Target, prophage PssSM-02 from Pseudomonas (possibly a single domain): MSFIVINTSNNFDPIHQMEFATVDEADAHAREIVTTQPQAVVRTAQLINTYTAKVTVTSKPVQIVPDSPAS

Starting antibody Fv: VH: QVQLVQSGAEVKKPGASVKVSCKASGYTFTNSAINWVRQAPGQGLEWMGEIQTSSDFKYYDEKFQGRVTMTRDTSISTAYMELSRLRSDDTAVYYCARAIEEDGHAMDYWGQGTTVTVSS VL: DIQMTQSPSFLSASVGDRVTITCRASQSVYIFLAWYQQKPEKAPKRLIYKASNLSSGVPSRFSGSGSGTEFTLTISSLQPEDFATYYCQQYLKYPLTFGQGTKLEIK

The two are predicted to dock like this:
């Protein structure tokens, strides 16, 4: 399980690049942020899923009618 | 090309104020934060504070709280740092430095520096 | 505040040497550590961010490693233009703080 902290008032906060194993860790960080930045609005959240995609690109040569050799 | 160009050198008496400008070019100014860092002669780097250029959010180091004001004018892509009640130990080179969101607060481009001399 | 301590404060080395500079944080800064190079009378230049990411235009002989409280900057083969002062800086928490610097001089 992973928890994150969102400082909605400071897009540059490196907290946005961190994930925490427990809600208690995330909560502690959130509380510290608002203590040092009293005007900040900070949220905690739990991550549910990670989504990835596989893209396969195929190609076929454009078929042209070739000249056949005379038999 | 990202460039930060700062205002020229200043000589001040104790008790005065100084306002240093930092004009940005080569990128979208409002997608950044501007940090102010100073360096006294022969000394290391000392962070003063940060201003975000889109939201006007600011954070000052406690040592300068009450004496420093950081502002920005988005219409001319310029950040300002004003330090009041100058003392001789405020003599330093003052730098502005850019941070971008993906880099957090790490400062990727720096201005050339502005020398401020405070002498009685 | 998170205090950053560099070692050594002064280092003498020869062109071609492998050089390592250490930076310690008073509490964990995870990977949010940058390294800067500063030559006399010039602005600092960022070498490394996120502990190990090389900034654009920085030669590959520079590398960074570490996480948590201990970080290193390595120059694999010292060049004449690398003689400078090097600073580490944590950027996890306000106030942002620099190490005291490591002056690298020619032997």
């Amino acid at each position: 399980m992973s928890f994150i902290v969102i400082n909605t008032s400071n897009n540059f906060d490196p907290i946005h690049q961190m994930e925490f194993a427990t809600v208690d860790e995330a909560d502690a960080h959130a509380r510290e942020i608002v203590t040092t930045q009293p005007q900040a609005v900070v949220r905690t959240a739990q991550l549910i899923n990670t989504y990835t995609a596989k893209v396969t690109v195929t190609s076929k040569p454009v078929q042209i009618v070739p000249d056949s050799p005379a038999s | 090309q990202v460039q930060l160009v700062q205002s020229g050198a200043e000589v001040k008496k104790p008790g005065a104020s100084v306002k240093v400008s930092c004009k940005a070019s080569g990128y979208t100014f409002t997608n950044s934060a501007i940090n102010w860092v100073r360096q006294a002669p022969g000394q290391g780097l000392e962070w003063m504070g940060e201003i975000q250029t889109s939201s006007d959010f600011k954070y000052y180091d406690e040592k300068f709280q009450g004496r420093v004001t950081m502002t920005r004018d988005t219409s001319i892509s310029t950040a300002y740092m004003e330090l009041s009640r100058l003392r001789s130990d405020d003599t330093a080179v003052y730098y502005c430095a850019r941070a971008i969101e993906e880099d957090g607060h790490a400062m990727d481009y720096w201005g050339q520096g502005t020398t401020v001399t405070v002498s009685s | 505040d998170i205090q950053m301590t560099q070692s050594p404060s002064f280092l003498s080395a020869s062109v071609g040497d492998r050089v390592t500079i250490t930076c310690r944080a008073s509490q964990s800064v995870y990977i949010f550590l940058a390294w800067y190079q500063q030559k006399p009378e010039k602005a600092p230049k960022r070498l490394i961010y996120k502990a190990s990411n090389l900034s654009s235009g920085v030669p590959s002989r520079f590398s960074g490693s570490g996480s948590g409280t201990e970080f290193t900057l390595t120059i694999s083969s010292l060049q004449p233009e690398d003689f400078a002062t090097y600073y580490c800086q944590q950027y996890l928490k306000y106030p942002l703080t620099f190490g005291q610097g490591t002056k690298l001089e020619i032997k």

The site spans the target's loop from Ser9 to Asp13, helical residues Pro14, Gln17, His29, Glu32 and Thr36, and loop residues Met18, Gln37 and Gln39. Initially, the heavy chain gathers around target Asn10, Asn11 and Phe12, while the light chain covers Gln17, Met18, His29 and Glu32. Numbering is sequential along each chain. All structures and binding effects here are computed, and none is measured. Each round is compared with the reference, the best design so far.

Problem 1. What happens when heavy-chain A99W and H105Y are made together in CDR-H3?

Solution. The variant is expected to be a weaker binder and is dropped. Heavy-chain Ala99 only grazes target Phe12, while heavy-chain His105 rests against Phe12 and Pro14. The variant cannot be placed reliably, so its contacts are unknown. The much larger tryptophan may crowd Phe12, but either substitution could be responsible.

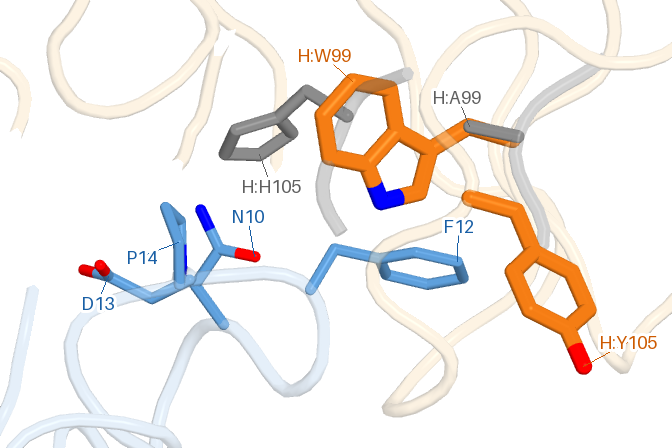
Heavy-chain A99W and H105Y are overlaid on the earlier pose, with old side chains gray, new ones orange, and target Asn10, Phe12, Asp13 and Pro14 blue. Each close-up shows one of several predicted models, with close polar atoms joined by dashes; the discussion ignores those that don't recur across predictions.

Problem 2. How does heavy-chain E102H in CDR-H3 fare alongside light-chain Y94D in CDR-L3?

Solution. The pair underperforms in silico, and the reference stays. Light-chain Tyr94 hydrogen-bonds to target Asn10 and lies against Gln37, whereas heavy-chain Glu102 hardly meets target Gln17. A short, charged aspartate probably cannot replace the tyrosine's reach and surface, although the new binding geometry is uncertain and the two effects cannot be separated.

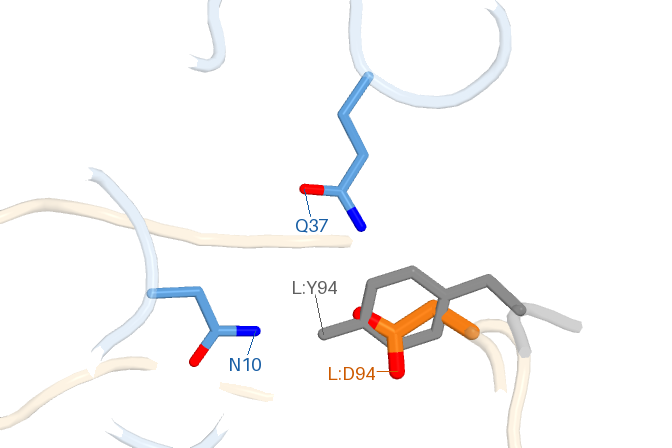
Light-chain Y94D is shown with target Asn10 and Gln37.

Problem 3. What does heavy-chain K58T do in CDR-H2?

Solution. Predicted affinity is about the same, so lysine stays. Neither side chain makes a steady target contact, which may explain why losing length and positive charge matters little.

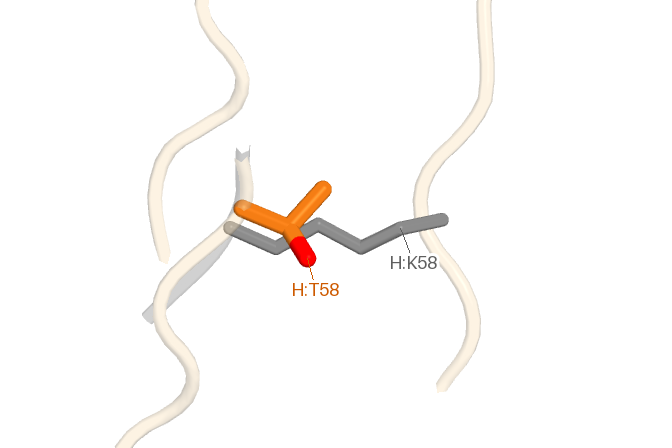
Heavy-chain K58T is shown, with no target residue near enough to draw.

Problem 4. What follows from combining heavy-chain S32G in CDR-H1 with light-chain Y30F in CDR-L1?

Solution. The predicted effect is negative, and neither is kept. Heavy-chain Ser32 brushes target Phe12, and light-chain Tyr30 lies against target Met18 and His29. Glycine may loosen its loop, or the tyrosine hydroxyl may be missed. With two substitutions and no dependable model of the new complex, the cause stays open.

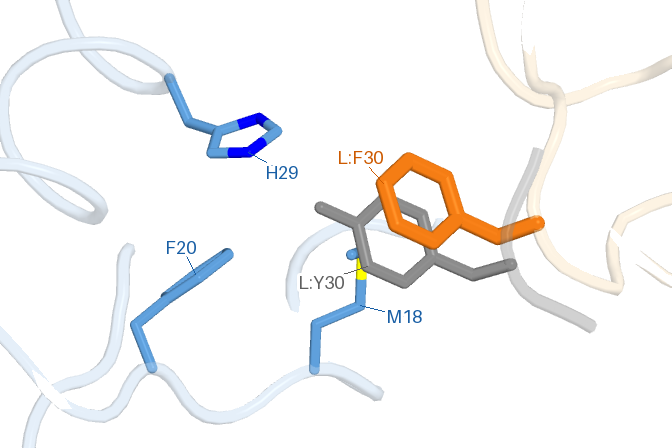
Light-chain Y30F appears with target Met18, Phe20 and His29.

Problem 5. Does reversing a CDR-H3 charge with heavy-chain E101R matter?

Solution. The predicted effect is neutral, and glutamate remains. Heavy-chain Glu101 hydrogen-bonds to target Asn11 and packs against Asn11 and Phe12. Arginine loses the bond but keeps the packing, suggesting that a long side chain's surface counts for more here than its charge.

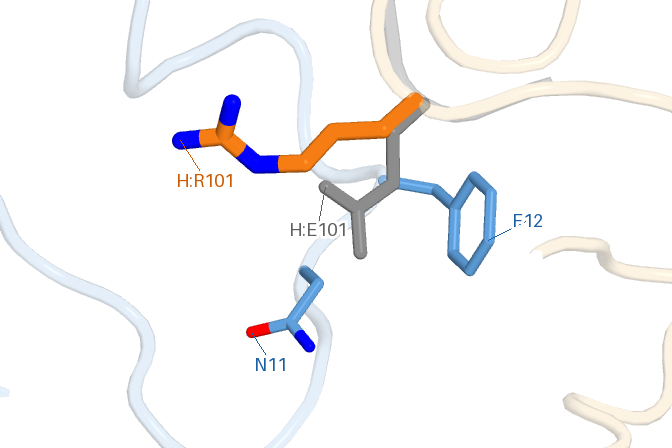
Heavy-chain E101R is drawn beside target Asn11 and Phe12.

Problem 6. What about removing the neighbouring charge with heavy-chain E102Q?

Solution. The variant performs much like the reference in silico and is not adopted. Glutamate and glutamine both just skim target Gln17, so this charge appears to contribute little.

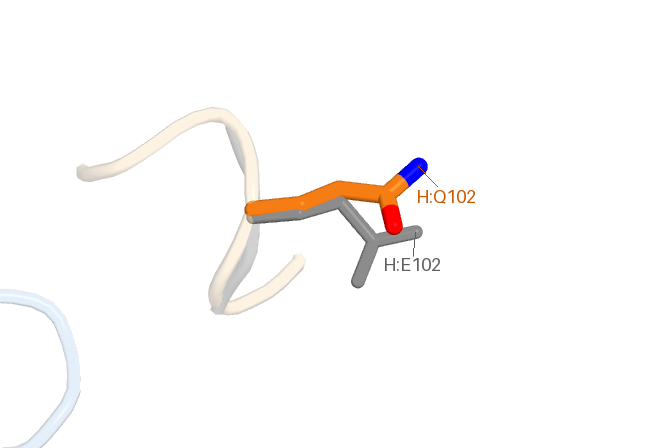
Heavy-chain E102Q appears with no target residue in drawing range.

Problem 7. What comes of adding a methyl group to CDR-H3 with heavy-chain G104A?

Solution. The substitution is predicted to strengthen binding and enters the reference. Glycine has only glancing contact with target Phe12 and Gln17, while alanine settles against Pro14. Two hydrogen bonds also appear, one between the heavy-chain Glu102 backbone and target Gln17, the other between heavy-chain His105 and the target Phe12 backbone. Light-chain Lys50 loses its bond to Gln17. The methyl plausibly suits proline's nonpolar ring and also steadies a flexible loop.

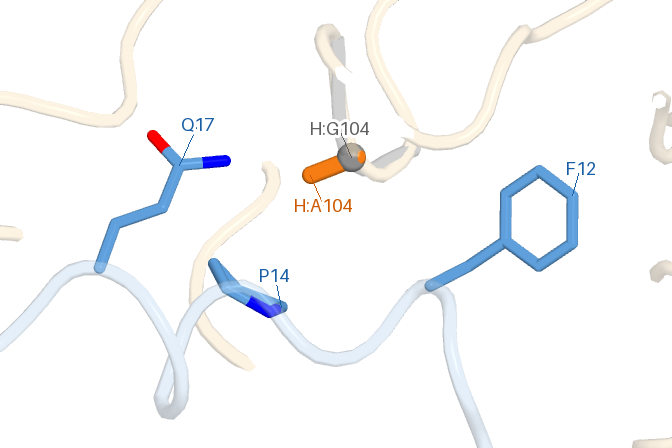
Heavy-chain G104A is shown with target Phe12, Pro14 and Gln17.

Problem 8. How does the design respond to heavy-chain Q52L in CDR-H2?

Solution. Predicted affinity is higher, so leucine is carried forward. Glutamine hydrogen-bonds to target Asn10 and leans on Phe12, whereas leucine packs against both. Heavy-chain Tyr59 gains contact with target Thr36, and heavy-chain His105 loses its bond to the Phe12 backbone. A nonpolar fit beside the aromatic ring seems to be worth more than the hydrogen bonds given up.

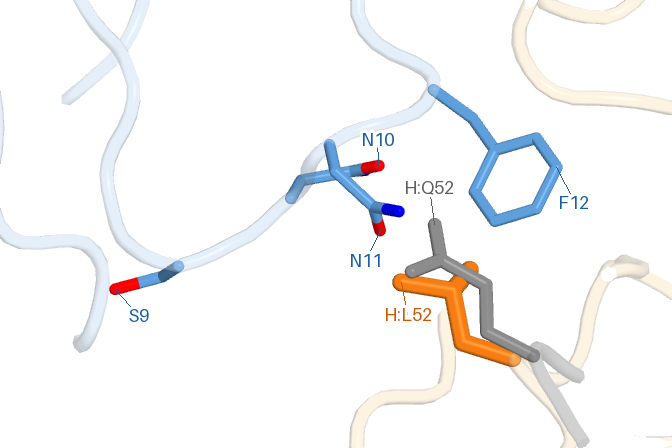
Heavy-chain Q52L appears with target Ser9, Asn10, Asn11 and Phe12.

Problem 9. What is the effect of heavy-chain N31D in CDR-H1?

Solution. Predicted binding is essentially unchanged, and asparagine stays. Both residues sit at the fringe of target Phe12, where a similar shape with added negative charge apparently has little to gain or disturb.

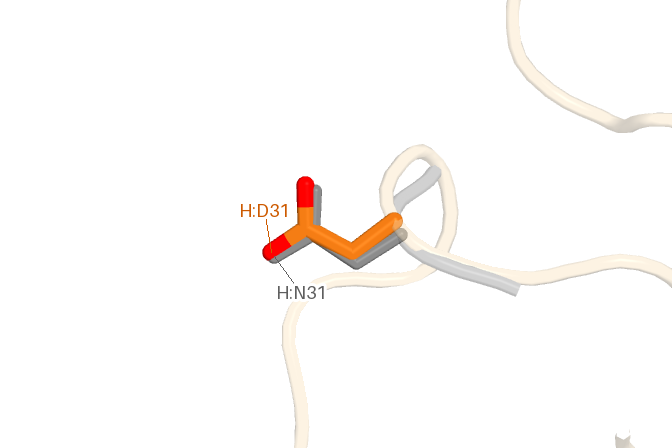
Heavy-chain N31D is shown, with the target too distant to draw.

Problem 10. Does light-chain I31T in CDR-L1 make a difference?

Solution. The variant is expected to bind about as well, leaving the reference as it is. Neither isoleucine nor the more polar threonine engages the target steadily. Although both adjacent residues contact the target, this position seems to contribute little directly.

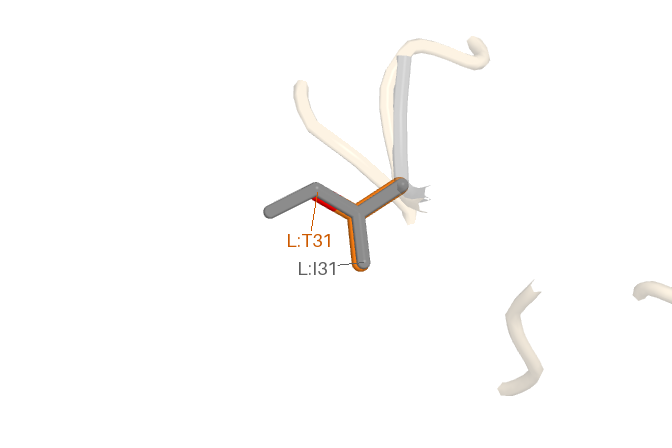
Light-chain I31T appears without any nearby target residue.

Problem 11. How does heavy-chain S32P in CDR-H1 compare with the reference?

Solution. It is expected to be a much weaker binder and is discarded. Serine's marginal contact with target Phe12 cannot explain so large a loss, and the variant has no trustworthy placement. Proline restricts the backbone and removes its amide hydrogen, so it may distort the loop. A need for a particular loop shape would also fit round 4, though glycine was not tested alone.

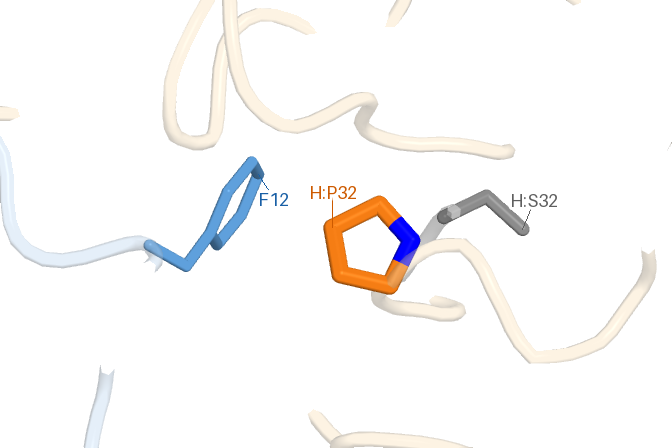
Heavy-chain S32P is drawn beside target Phe12.

Problem 12. What does a larger ring do in CDR-L1, with light-chain Y30W?

Solution. Predicted affinity stays level, and tyrosine is retained. In the current reference, light-chain Tyr30 packs against target Met18 and His29 and also hydrogen-bonds to His29. Tryptophan keeps Met18 but exchanges His29 for Phe20, apparently an even trade.

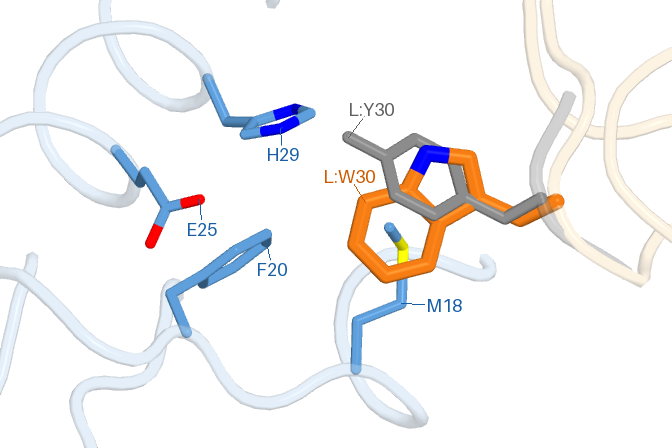
Light-chain Y30W is shown with target Met18, Phe20, Glu25 and His29.

Problem 13. What results from heavy-chain S54G in CDR-H2 together with light-chain L92F in CDR-L3?

Solution. The pair outperforms the reference in silico, and both are carried forward. Light-chain Leu92 scarcely reaches target Pro14 and Met18, whereas phenylalanine packs against Met18. Heavy-chain position 54 has no stable target contact before or after. Aromatic rings pair well with methionine, making phenylalanine the likelier contributor, but an effect of glycine on loop shape cannot be excluded.

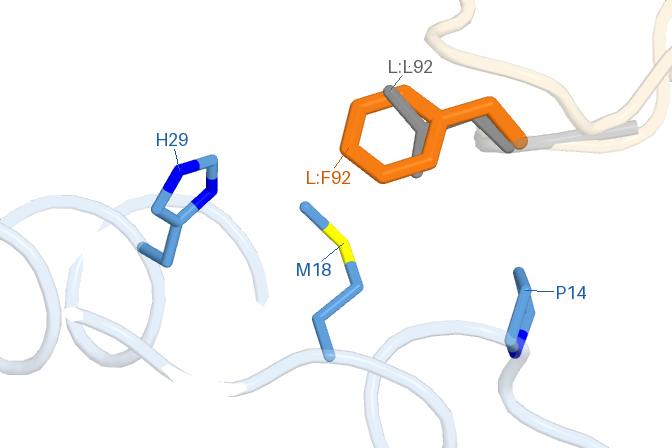
Light-chain L92F appears with target Pro14, Met18 and His29.

Problem 14. How do heavy-chain K58I in CDR-H2 and light-chain F92Y in CDR-L3 fare together?

Solution. No clear change in binding is predicted, so neither is kept. Isoleucine loses lysine's faint contact with target Gln39, and tyrosine replaces packing against target Met18 with a hydrogen bond to His29. Elsewhere, packing is lost between heavy-chain Tyr59 and target Gln37, heavy-chain Glu101 and target Phe12, and light-chain Tyr30 and target His29. The new bond may offset these losses.

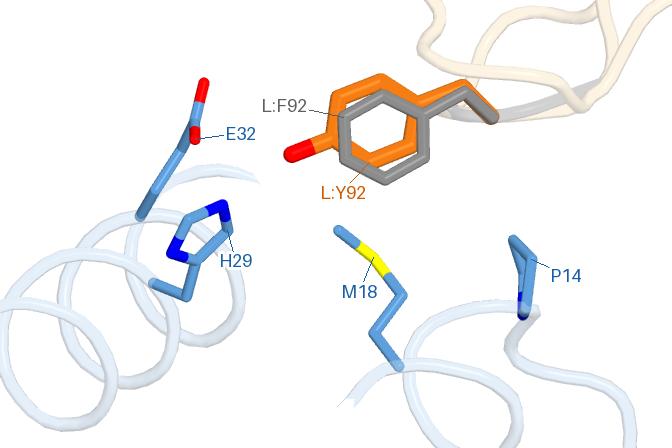
Light-chain F92Y is drawn with target Pro14, Met18, His29 and Glu32.

Problem 15. What happens when heavy-chain L52Q restores glutamine in CDR-H2 and light-chain Y30S is made in CDR-L1?

Solution. The combination is predicted to weaken binding, and the reference stands. Glutamine trades packing against target Asn10 for a hydrogen bond while keeping contact with Phe12. Serine only grazes target Met18, where tyrosine covered Met18 and His29. Light-chain Phe92 picks up His29, but heavy-chain Tyr59 loses target Thr36. Round 8 suggests that giving up leucine is costly. Removing the aromatic ring may add to that cost, though its share is not isolated.

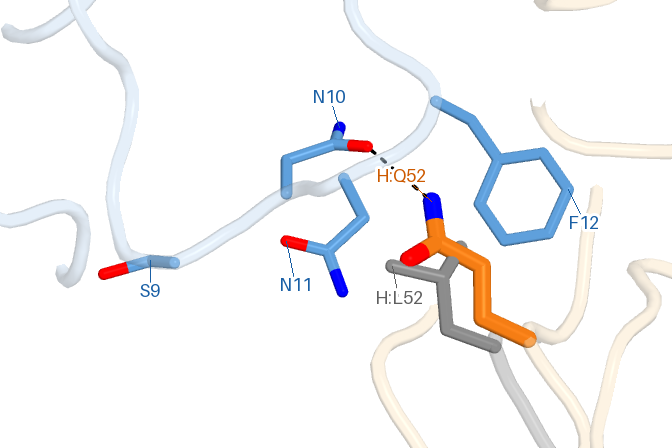
Heavy-chain L52Q is shown with target Ser9, Asn10, Asn11 and Phe12.

The best design comes from round 13 and carries heavy-chain Q52L, S54G and G104A with light-chain L92F. It is expected to be a far stronger binder than the start, with moderate confidence in its modelled interface.

Final sequence: VH: QVQLVQSGAEVKKPGASVKVSCKASGYTFTNSAINWVRQAPGQGLEWMGEILTGSDFKYYDEKFQGRVTMTRDTSISTAYMELSRLRSDDTAVYYCARAIEEDAHAMDYWGQGTTVTVSS VL: DIQMTQSPSFLSASVGDRVTITCRASQSVYIFLAWYQQKPEKAPKRLIYKASNLSSGVPSRFSGSGSGTEFTLTISSLQPEDFATYYCQQYFKYPLTFGQGTKLEIK

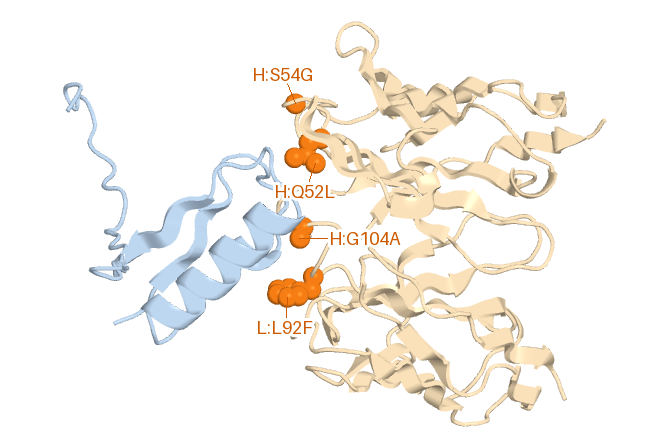
The whole final complex shows the target in pale blue and the binder in pale orange, with side chains that differ from the start as orange spheres.

The predictions favor close, largely nonpolar packing around target Phe12 and Pro14. The clearest evidence supports leucine at heavy-chain 52 and alanine at heavy-chain 104. Heavy-chain Ala33, His105 and a long side chain of either charge at 101 complete this patch. Around target Met18, they favor aromatic rings: tyrosine or tryptophan at light-chain 30, alongside light-chain Phe32 and probably phenylalanine at 92.

Heavy-chain Phe57 and Tyr59 cover the region around target Gln37. Polar contacts in the final model include light-chain Tyr94 with target Asn10, light-chain Lys50 once again with target Gln17, and a salt bridge from light-chain Lys93 to target Glu32, though none of these positions is tested alone.

Above all, the predictions argue against proline at heavy-chain 32. More tentatively, because the evidence comes from paired substitutions, they disfavor extra bulk at heavy-chain 99 and 105, glycine at heavy-chain 32, aspartate at light-chain 94, and serine or phenylalanine at light-chain 30.